User: The target is the potassium binding protein Kbp from Flavobacteriales.

Target sequence: MGLFSFIKNAGEKVFGGAETPEEKAAKVQEQVAKQGFDLSGVTFSADGDKIVVAGQALDINEKQKILATAGNIDGVEGVEDQLTLKTPLKIEIPDLSKTMYTVKSGDSLSKIAKEVYGDPMQYPKIFEANKPMLKHEDKIYPGQVLYIPQD

Starting minibinder: SEGIERQVERLFREYRELAEFVNELLELGKITGRELEAYKRELAAIRREVQRKIIELEYARLEERERRHQ

The two are predicted to dock like this:
Amino acid sequence: MGLFSFIKNAGEKVFGGAETPEEKAAKVQEQVAKQGFDLSGVTFSADGDKIVVAGQALDINEKQKILATAGNIDGVEGVEDQLTLKTPLKIEIPDLSKTMYTVKSGDSLSKIAKEVYGDPMQYPKIFEANKPMLKHEDKIYPGQVLYIPQD
Amino acid sequence: SEGIERQVERLFREYRELAEFVNELLELGKITGRELEAYKRELAAIRREVQRKIIELEYARLEERERRHQ
Repeated sequence: MGLFSFIKNAGEKVFGGAETPEEKAAKVQEQVAKQGFDLSGVTFSADGDKIVVAGQALDINEKQKILATAGNIDGVEGVEDQLTLKTPLKIEIPDLSKTMYTVKSGDSLSKIAKEVYGDPMQYPKIFEANKPMLKHEDKIYPGQVLYIPQD
Repeated sequence: SEGIERQVERLFREYRELAEFVNELLELGKITGRELEAYKRELAAIRREVQRKIIELEYARLEERERRHQ
């Protein structure tokens, strides 16, 4: 969990100074909505001096813009980020068994490429990735372990 | 050869742990574009180290076989 509390609002006067915490959160929501964000899955509430923003944003860019807009409102002391993302990005985790191949009797780099990539024409990718251990494309030996690029 | 294999296993564990951490931050939306690019570079560096360790292992095995053959 992170806090977006270091972003200070600038220049827009929204509060009269007598608002309840609930009224303050409602005014923040209204001001953010004026920027054209779809807030249908997003809630604004007050927790002491902070405005808590929860629910779902479309993606990281929308989330950052929503939080910055709320935090830039004059009179907002801080914004607490409780948003999740509808479309998060992910980093692929390599499968160890796919990055290492043990050469079998009768193998060639093109046969191996067919097996691991589905395309025998990709064998130069394996050859280049295993230099200088592999010196010639047709010189591989049973029991030899090859690195198989996954990207 | 045993030491290199343990090093490769450690590198894959480190990669998995870092990728899972980054994916958690991405899911929560708690990562900047600059931070994401820095983590991508770290992940790529680990993958290159795995490649180097596999090649180092097989090169050592090939040289050991050649010494025994003479």

Reply: All structures and binding effects here are a prediction model's estimates, presumably reasonable but not measured.

User: What does K30E+R47A do to the binder?

Reply: It gives a comparable predicted binder, so the starting design remains the incumbent. The binder's Arg47 gives up a salt bridge to target Asp151, and its Glu58 loses a hydrogen bond to the backbone of target Val145. Neither bond seems essential here. Binder position 30 has little contact either way.

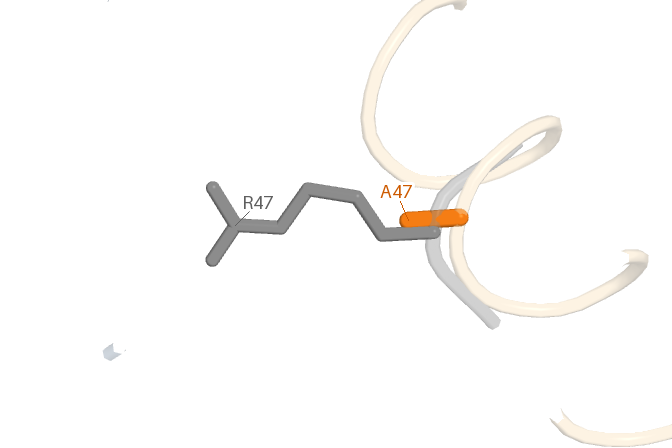
R47A, with the old binder laid onto the new pose, the old side chain gray and the new orange; target residues, otherwise blue, are too distant to appear. These views use one predicted model apiece and draw its polar contacts as dashes; some don't hold up in repeat predictions, and the text doesn't count them.

User: What about A19G?

Reply: This variant is a better predicted binder and becomes the incumbent. Binder Ala19 rests against target Ile93, whereas glycine only grazes Ile91 and Ile93. The binder's Phe12 and Arg47 gain contacts with target Ser97 and Leu96, respectively, so removing the methyl group may let the helices settle differently.

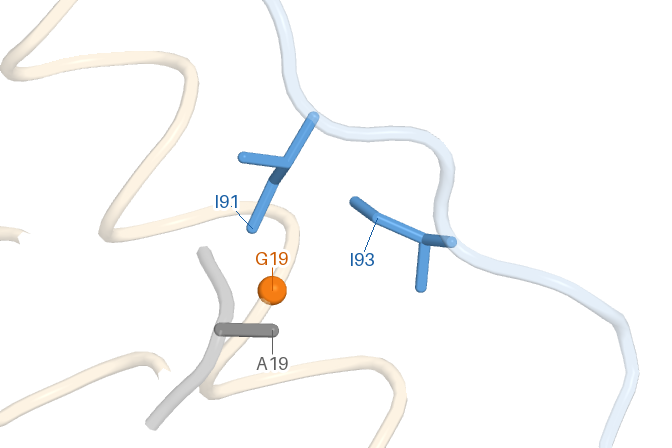
A19G beside target Ile91 and Ile93.

User: And Y15V?

Reply: It is a poorer predicted binder than the incumbent. In the binder's first helix, Tyr15 spans target Ile93, Pro94 and Leu96, but valine reaches only the latter two. Despite some new contacts elsewhere, this nonpolar patch appears to need a broad ring.

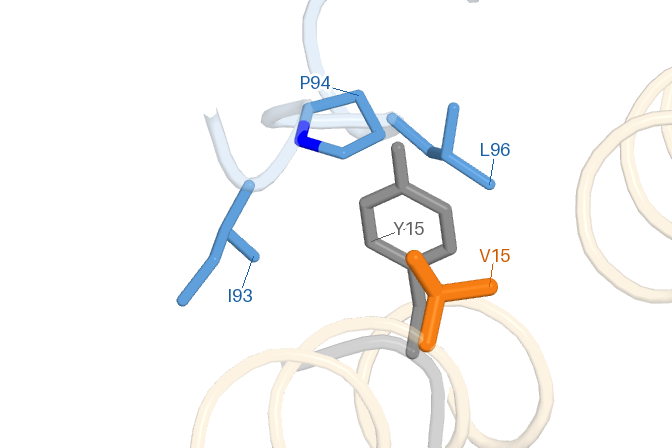
Y15V with target Ile93, Pro94 and Leu96.

User: How does E20Q+L36N fare?

Reply: The pair makes a far poorer predicted binder. In the incumbent, Glu20 just brushes target Ile93, and Leu36 target Ile91. The variant cannot be placed reliably, so its contacts are unknown. A polar asparagine might disturb the binder's own packing, but neither replacement is tested alone.

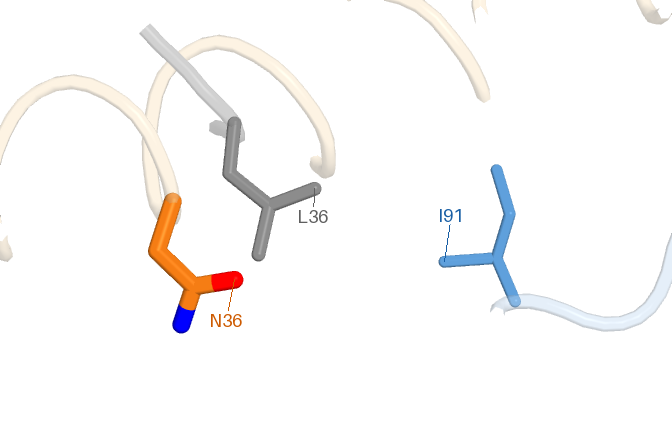
L36N laid onto the incumbent's pose, near target Ile91.

User: What happens with N23F+I31M?

Reply: This is a much poorer predicted binder, with no dependable docking arrangement. Binder Asn23 lies against target Lys90 and hydrogen-bonds to the backbone of Ile91, which a phenylalanine side chain cannot do. The binder's loop residue Ile31 only skims target Ile60 and Gln64. Either replacement, or both, could be responsible.

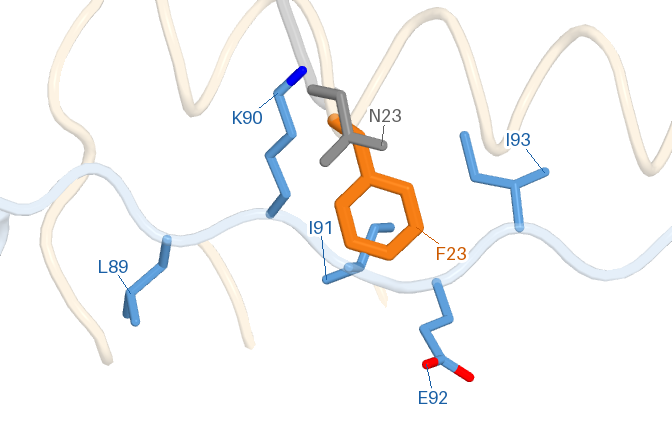
N23F laid onto the incumbent's pose, along target Leu89 to Ile93.

User: What does L36I do?

Reply: It yields a poorer predicted binder. Leu36, in the binder's second helix, has marginal contact with target Ile91, and isoleucine adds only a faint touch on Ile60. The contacts do not explain the decline, though branching near the backbone may suit the helix less well.

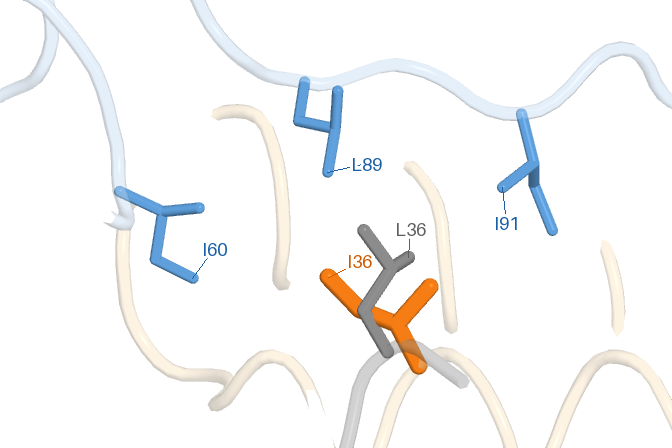
L36I with target Ile60, Leu89 and Ile91.

User: How about L26Y+R61M?

Reply: A far poorer predicted binder results. The incumbent's Leu26 sits against target Leu89 and Lys90, while its Arg61 hardly reaches target Gly143 and Val145. Tyrosine may be too bulky for that spot, but the variant has no trustworthy pose, and the two effects cannot be separated.

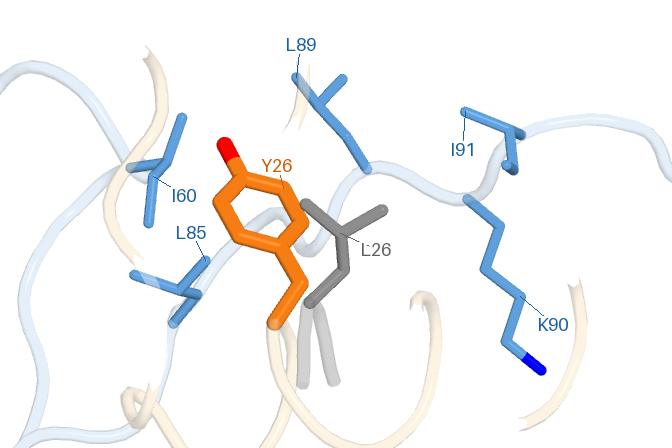
L26Y laid onto the incumbent's pose, near target Ile60, Leu89, Lys90 and Ile91.

User: And G19H?

Reply: Histidine makes a poorer predicted binder, so glycine stays. The ring meets target Ile93 and some other contacts form, but binder Val22 and Asn23 lose their packing against target Ile91 and Lys90. Since alanine also trails glycine, a side chain here probably hinders the helix's fit.

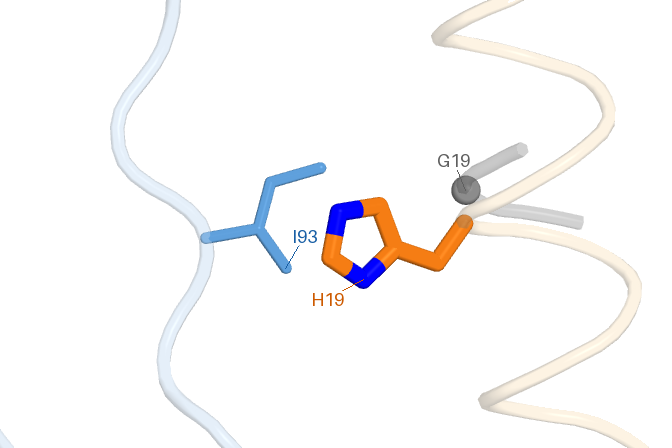
G19H next to target Ile93.

User: What comes of F12I+E58G?

Reply: The variant is a far better predicted binder, and both replacements pass into the incumbent. Binder Phe12 contacts target Leu96, Ser97 and Met100, of which isoleucine keeps only Leu96. In the binder's second helix, Gly58 gives up glutamate's packing against target Met133 and Val145 and its hydrogen bond to the Val145 backbone.

Meanwhile, binder Leu26, Arg47 and Ile54 pick up target Ile91, Pro94 and Thr99, respectively. Smaller side chains may let the whole binder seat more comfortably, though neither replacement can take the credit alone.

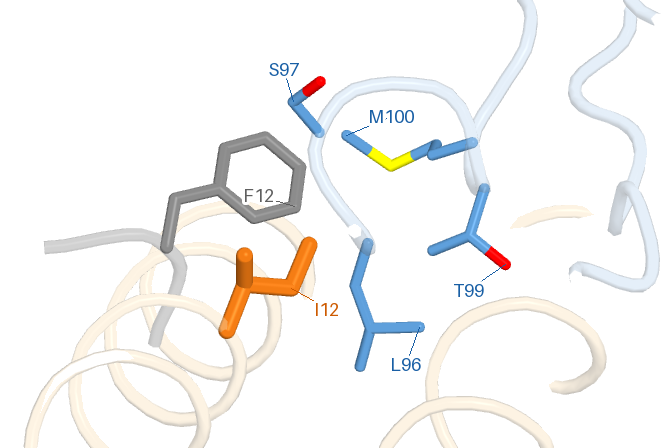
F12I with target Leu96, Ser97, Thr99 and Met100.

User: What about N23Y+V50T?

Reply: It is about as good a predicted binder as the incumbent, which stays. Binder Asn23 hydrogen-bonds to the backbone of target Ile91, while tyrosine bonds to that of Ile93 and leans on both isoleucines. One backbone bond may substitute for the other. Binder position 50 scarcely meets target Thr99 in either form.

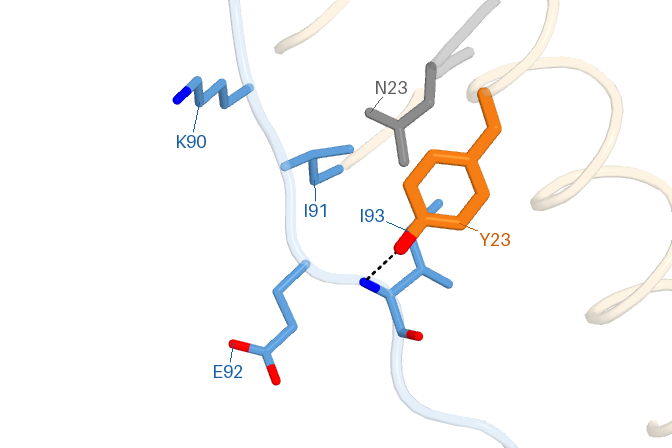
N23Y along target Lys90, Ile91, Glu92 and Ile93.

User: How does R65W compare?

Reply: It is a better predicted binder and takes over as the incumbent. Near the end of the binder's second helix, both arginine and tryptophan lie against target Tyr141, but an aromatic partner plausibly suits that ring better. Binder Arg47 and Val50 also gain contact with target Leu96.

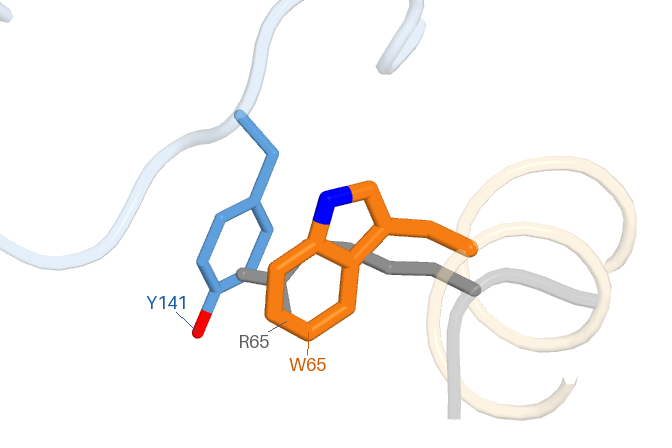
R65W beside target Tyr141.

User: And W65H?

Reply: Histidine gives a similar predicted binder, so tryptophan is retained. The smaller ring still rests on target Tyr141, suggesting that this contact does not need tryptophan's full surface.

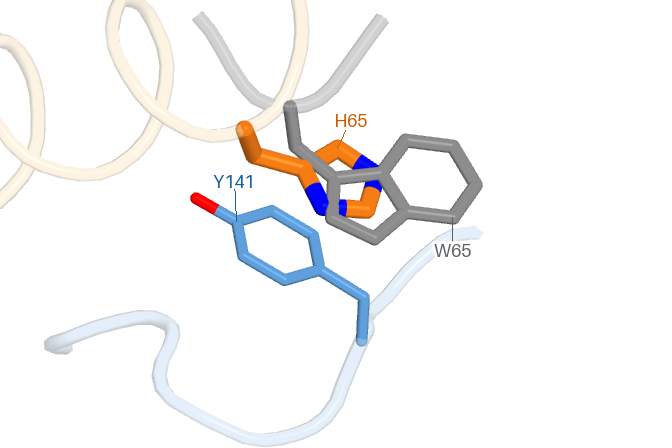
W65H beside target Tyr141.

User: What about W65Y?

Reply: As a predicted binder it is roughly level with the incumbent, which keeps Trp65. Tyrosine also preserves the contact with target Tyr141. Three different rings performing alike point to a general preference for aromatic side chains here.

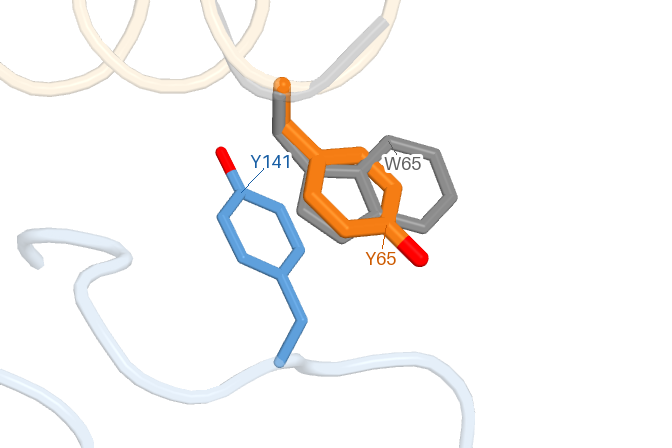
W65Y near target Tyr141, with the old binder laid onto the new pose.

User: What does E27D change?

Reply: The variant is neither a better nor a poorer predicted binder and is not kept. Binder Glu27 grazes target Leu89, and aspartate grazes Pro88 instead. Shortening a peripheral side chain while keeping its charge seems to matter little.

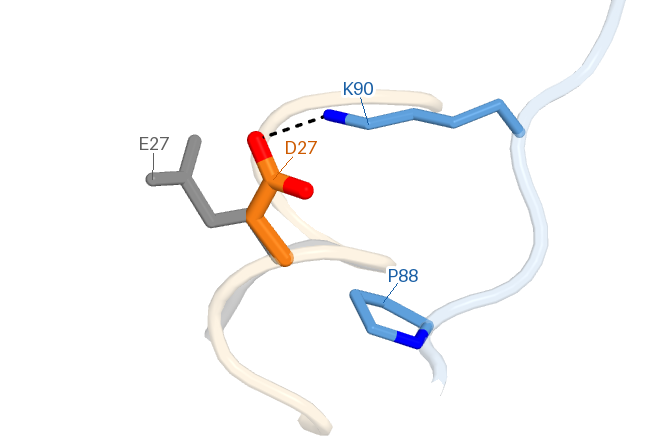
E27D near target Pro88 and Lys90, with the old binder laid onto the new pose.

User: How does N23K do?

Reply: It makes a poorer predicted binder. Lysine lies against target Ile93, giving up asparagine's contact with target Lys90 and its hydrogen bond to the Ile91 backbone. Unlike tyrosine, it forms no substitute backbone bond from this position, which may explain the decline.

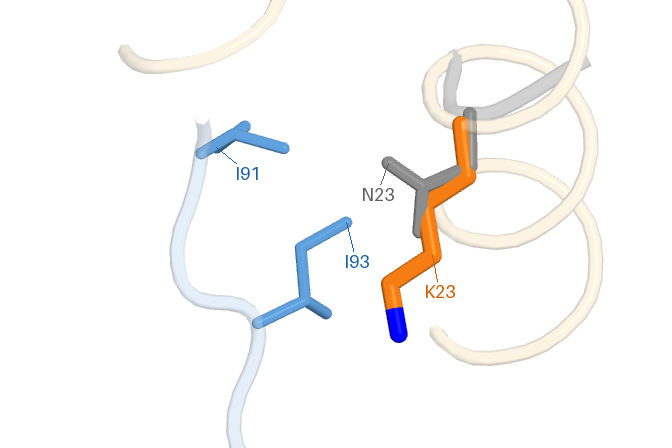
N23K near target Ile91 and Ile93, with the old binder laid onto the new pose.

User: And I12H?

Reply: This variant is a poorer predicted binder than the incumbent. Histidine keeps isoleucine's contacts with target Leu96 and Ser97 and adds a hydrogen bond to the Leu96 backbone, but binder Val8 loses target Met100. The new bond may not repay the cost of placing a polar ring on a largely nonpolar patch.

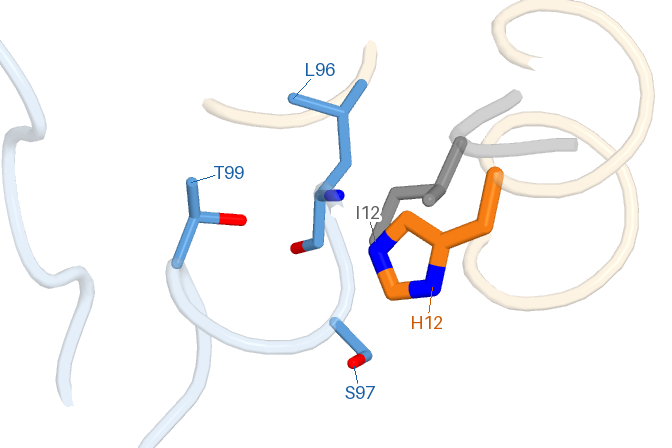
I12H with target Leu96, Ser97 and Thr99.

User: What happens with R61K?

Reply: The result is a comparable predicted binder, and arginine stays. Binder Arg61 hydrogen-bonds to the backbone of target Gly143, whereas lysine uses its own backbone to bond to target Tyr141. Both are long and positive and lie against target Val145, which may be enough.

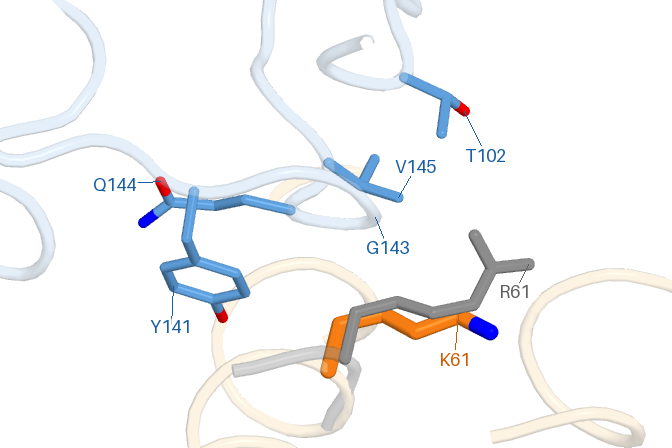
R61K among target Thr102, Tyr141, Gly143, Gln144 and Val145.

User: How about Y15F+L28F?

Reply: It is much the same as a predicted binder, leaving the incumbent in place. Binder Phe15 covers target Ile93, Pro94 and Leu96 just as tyrosine does. Given the valine result, the ring appears to matter more than the hydroxyl. Binder Leu28 only brushes target Asn61, and its replacement finds no consistent partner.

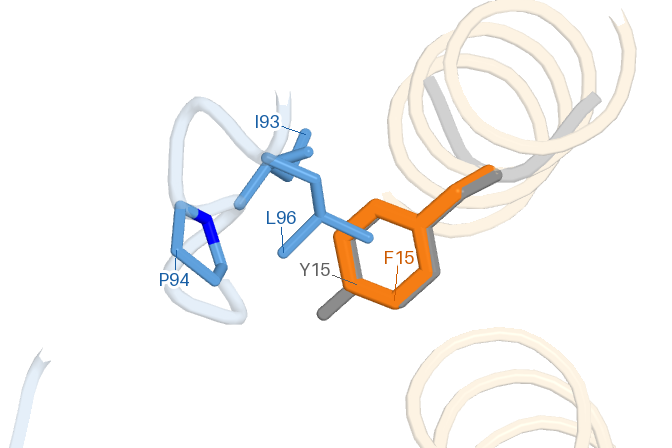
Y15F with target Ile93, Pro94 and Leu96.

User: Which design is best overall?

Reply: The incumbent, carrying F12I+A19G+E58G+R65W, is a far better predicted binder than the start, and its interface is modelled with confidence.

Its sequence: SEGIERQVERLIREYRELGEFVNELLELGKITGRELEAYKRELAAIRREVQRKIIELGYARLEEWERRHQ

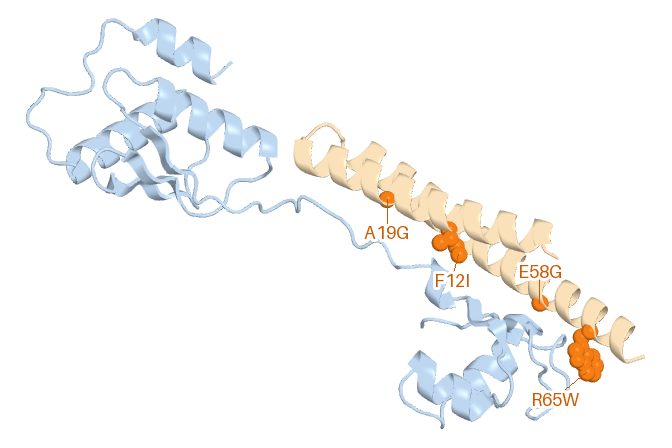
The whole final complex, with the target pale blue, the binder pale orange and the side chains that differ from the start as orange spheres.

User: What does this target want from a binder?

Reply: The predictions favor nonpolar coverage of the target's stretch from Leu89 to Met100. On the binder's first helix, that means an aromatic ring at 15, isoleucine over histidine at 12, and glycine at 19, alongside Val8, Val22 and Leu26. Position 23 appears to need a side chain that hydrogen-bonds to the target backbone.

On the second helix, binder Gln51 and Ile54 cover target Tyr147, and binder Leu57 and Arg61 cover target Val145. The predictions accept lysine at 61, favor an aromatic ring at 65 against target Tyr141, and support glycine at 58 as tested together with Ile12.

They disfavor valine at 15, alanine or histidine at 19, lysine at 23 and isoleucine at 36, and most strongly the pairs E20Q+L36N, N23F+I31M and L26Y+R61M. Overall, the predictions seem to reward how well the helices fit more than any added hydrogen bond.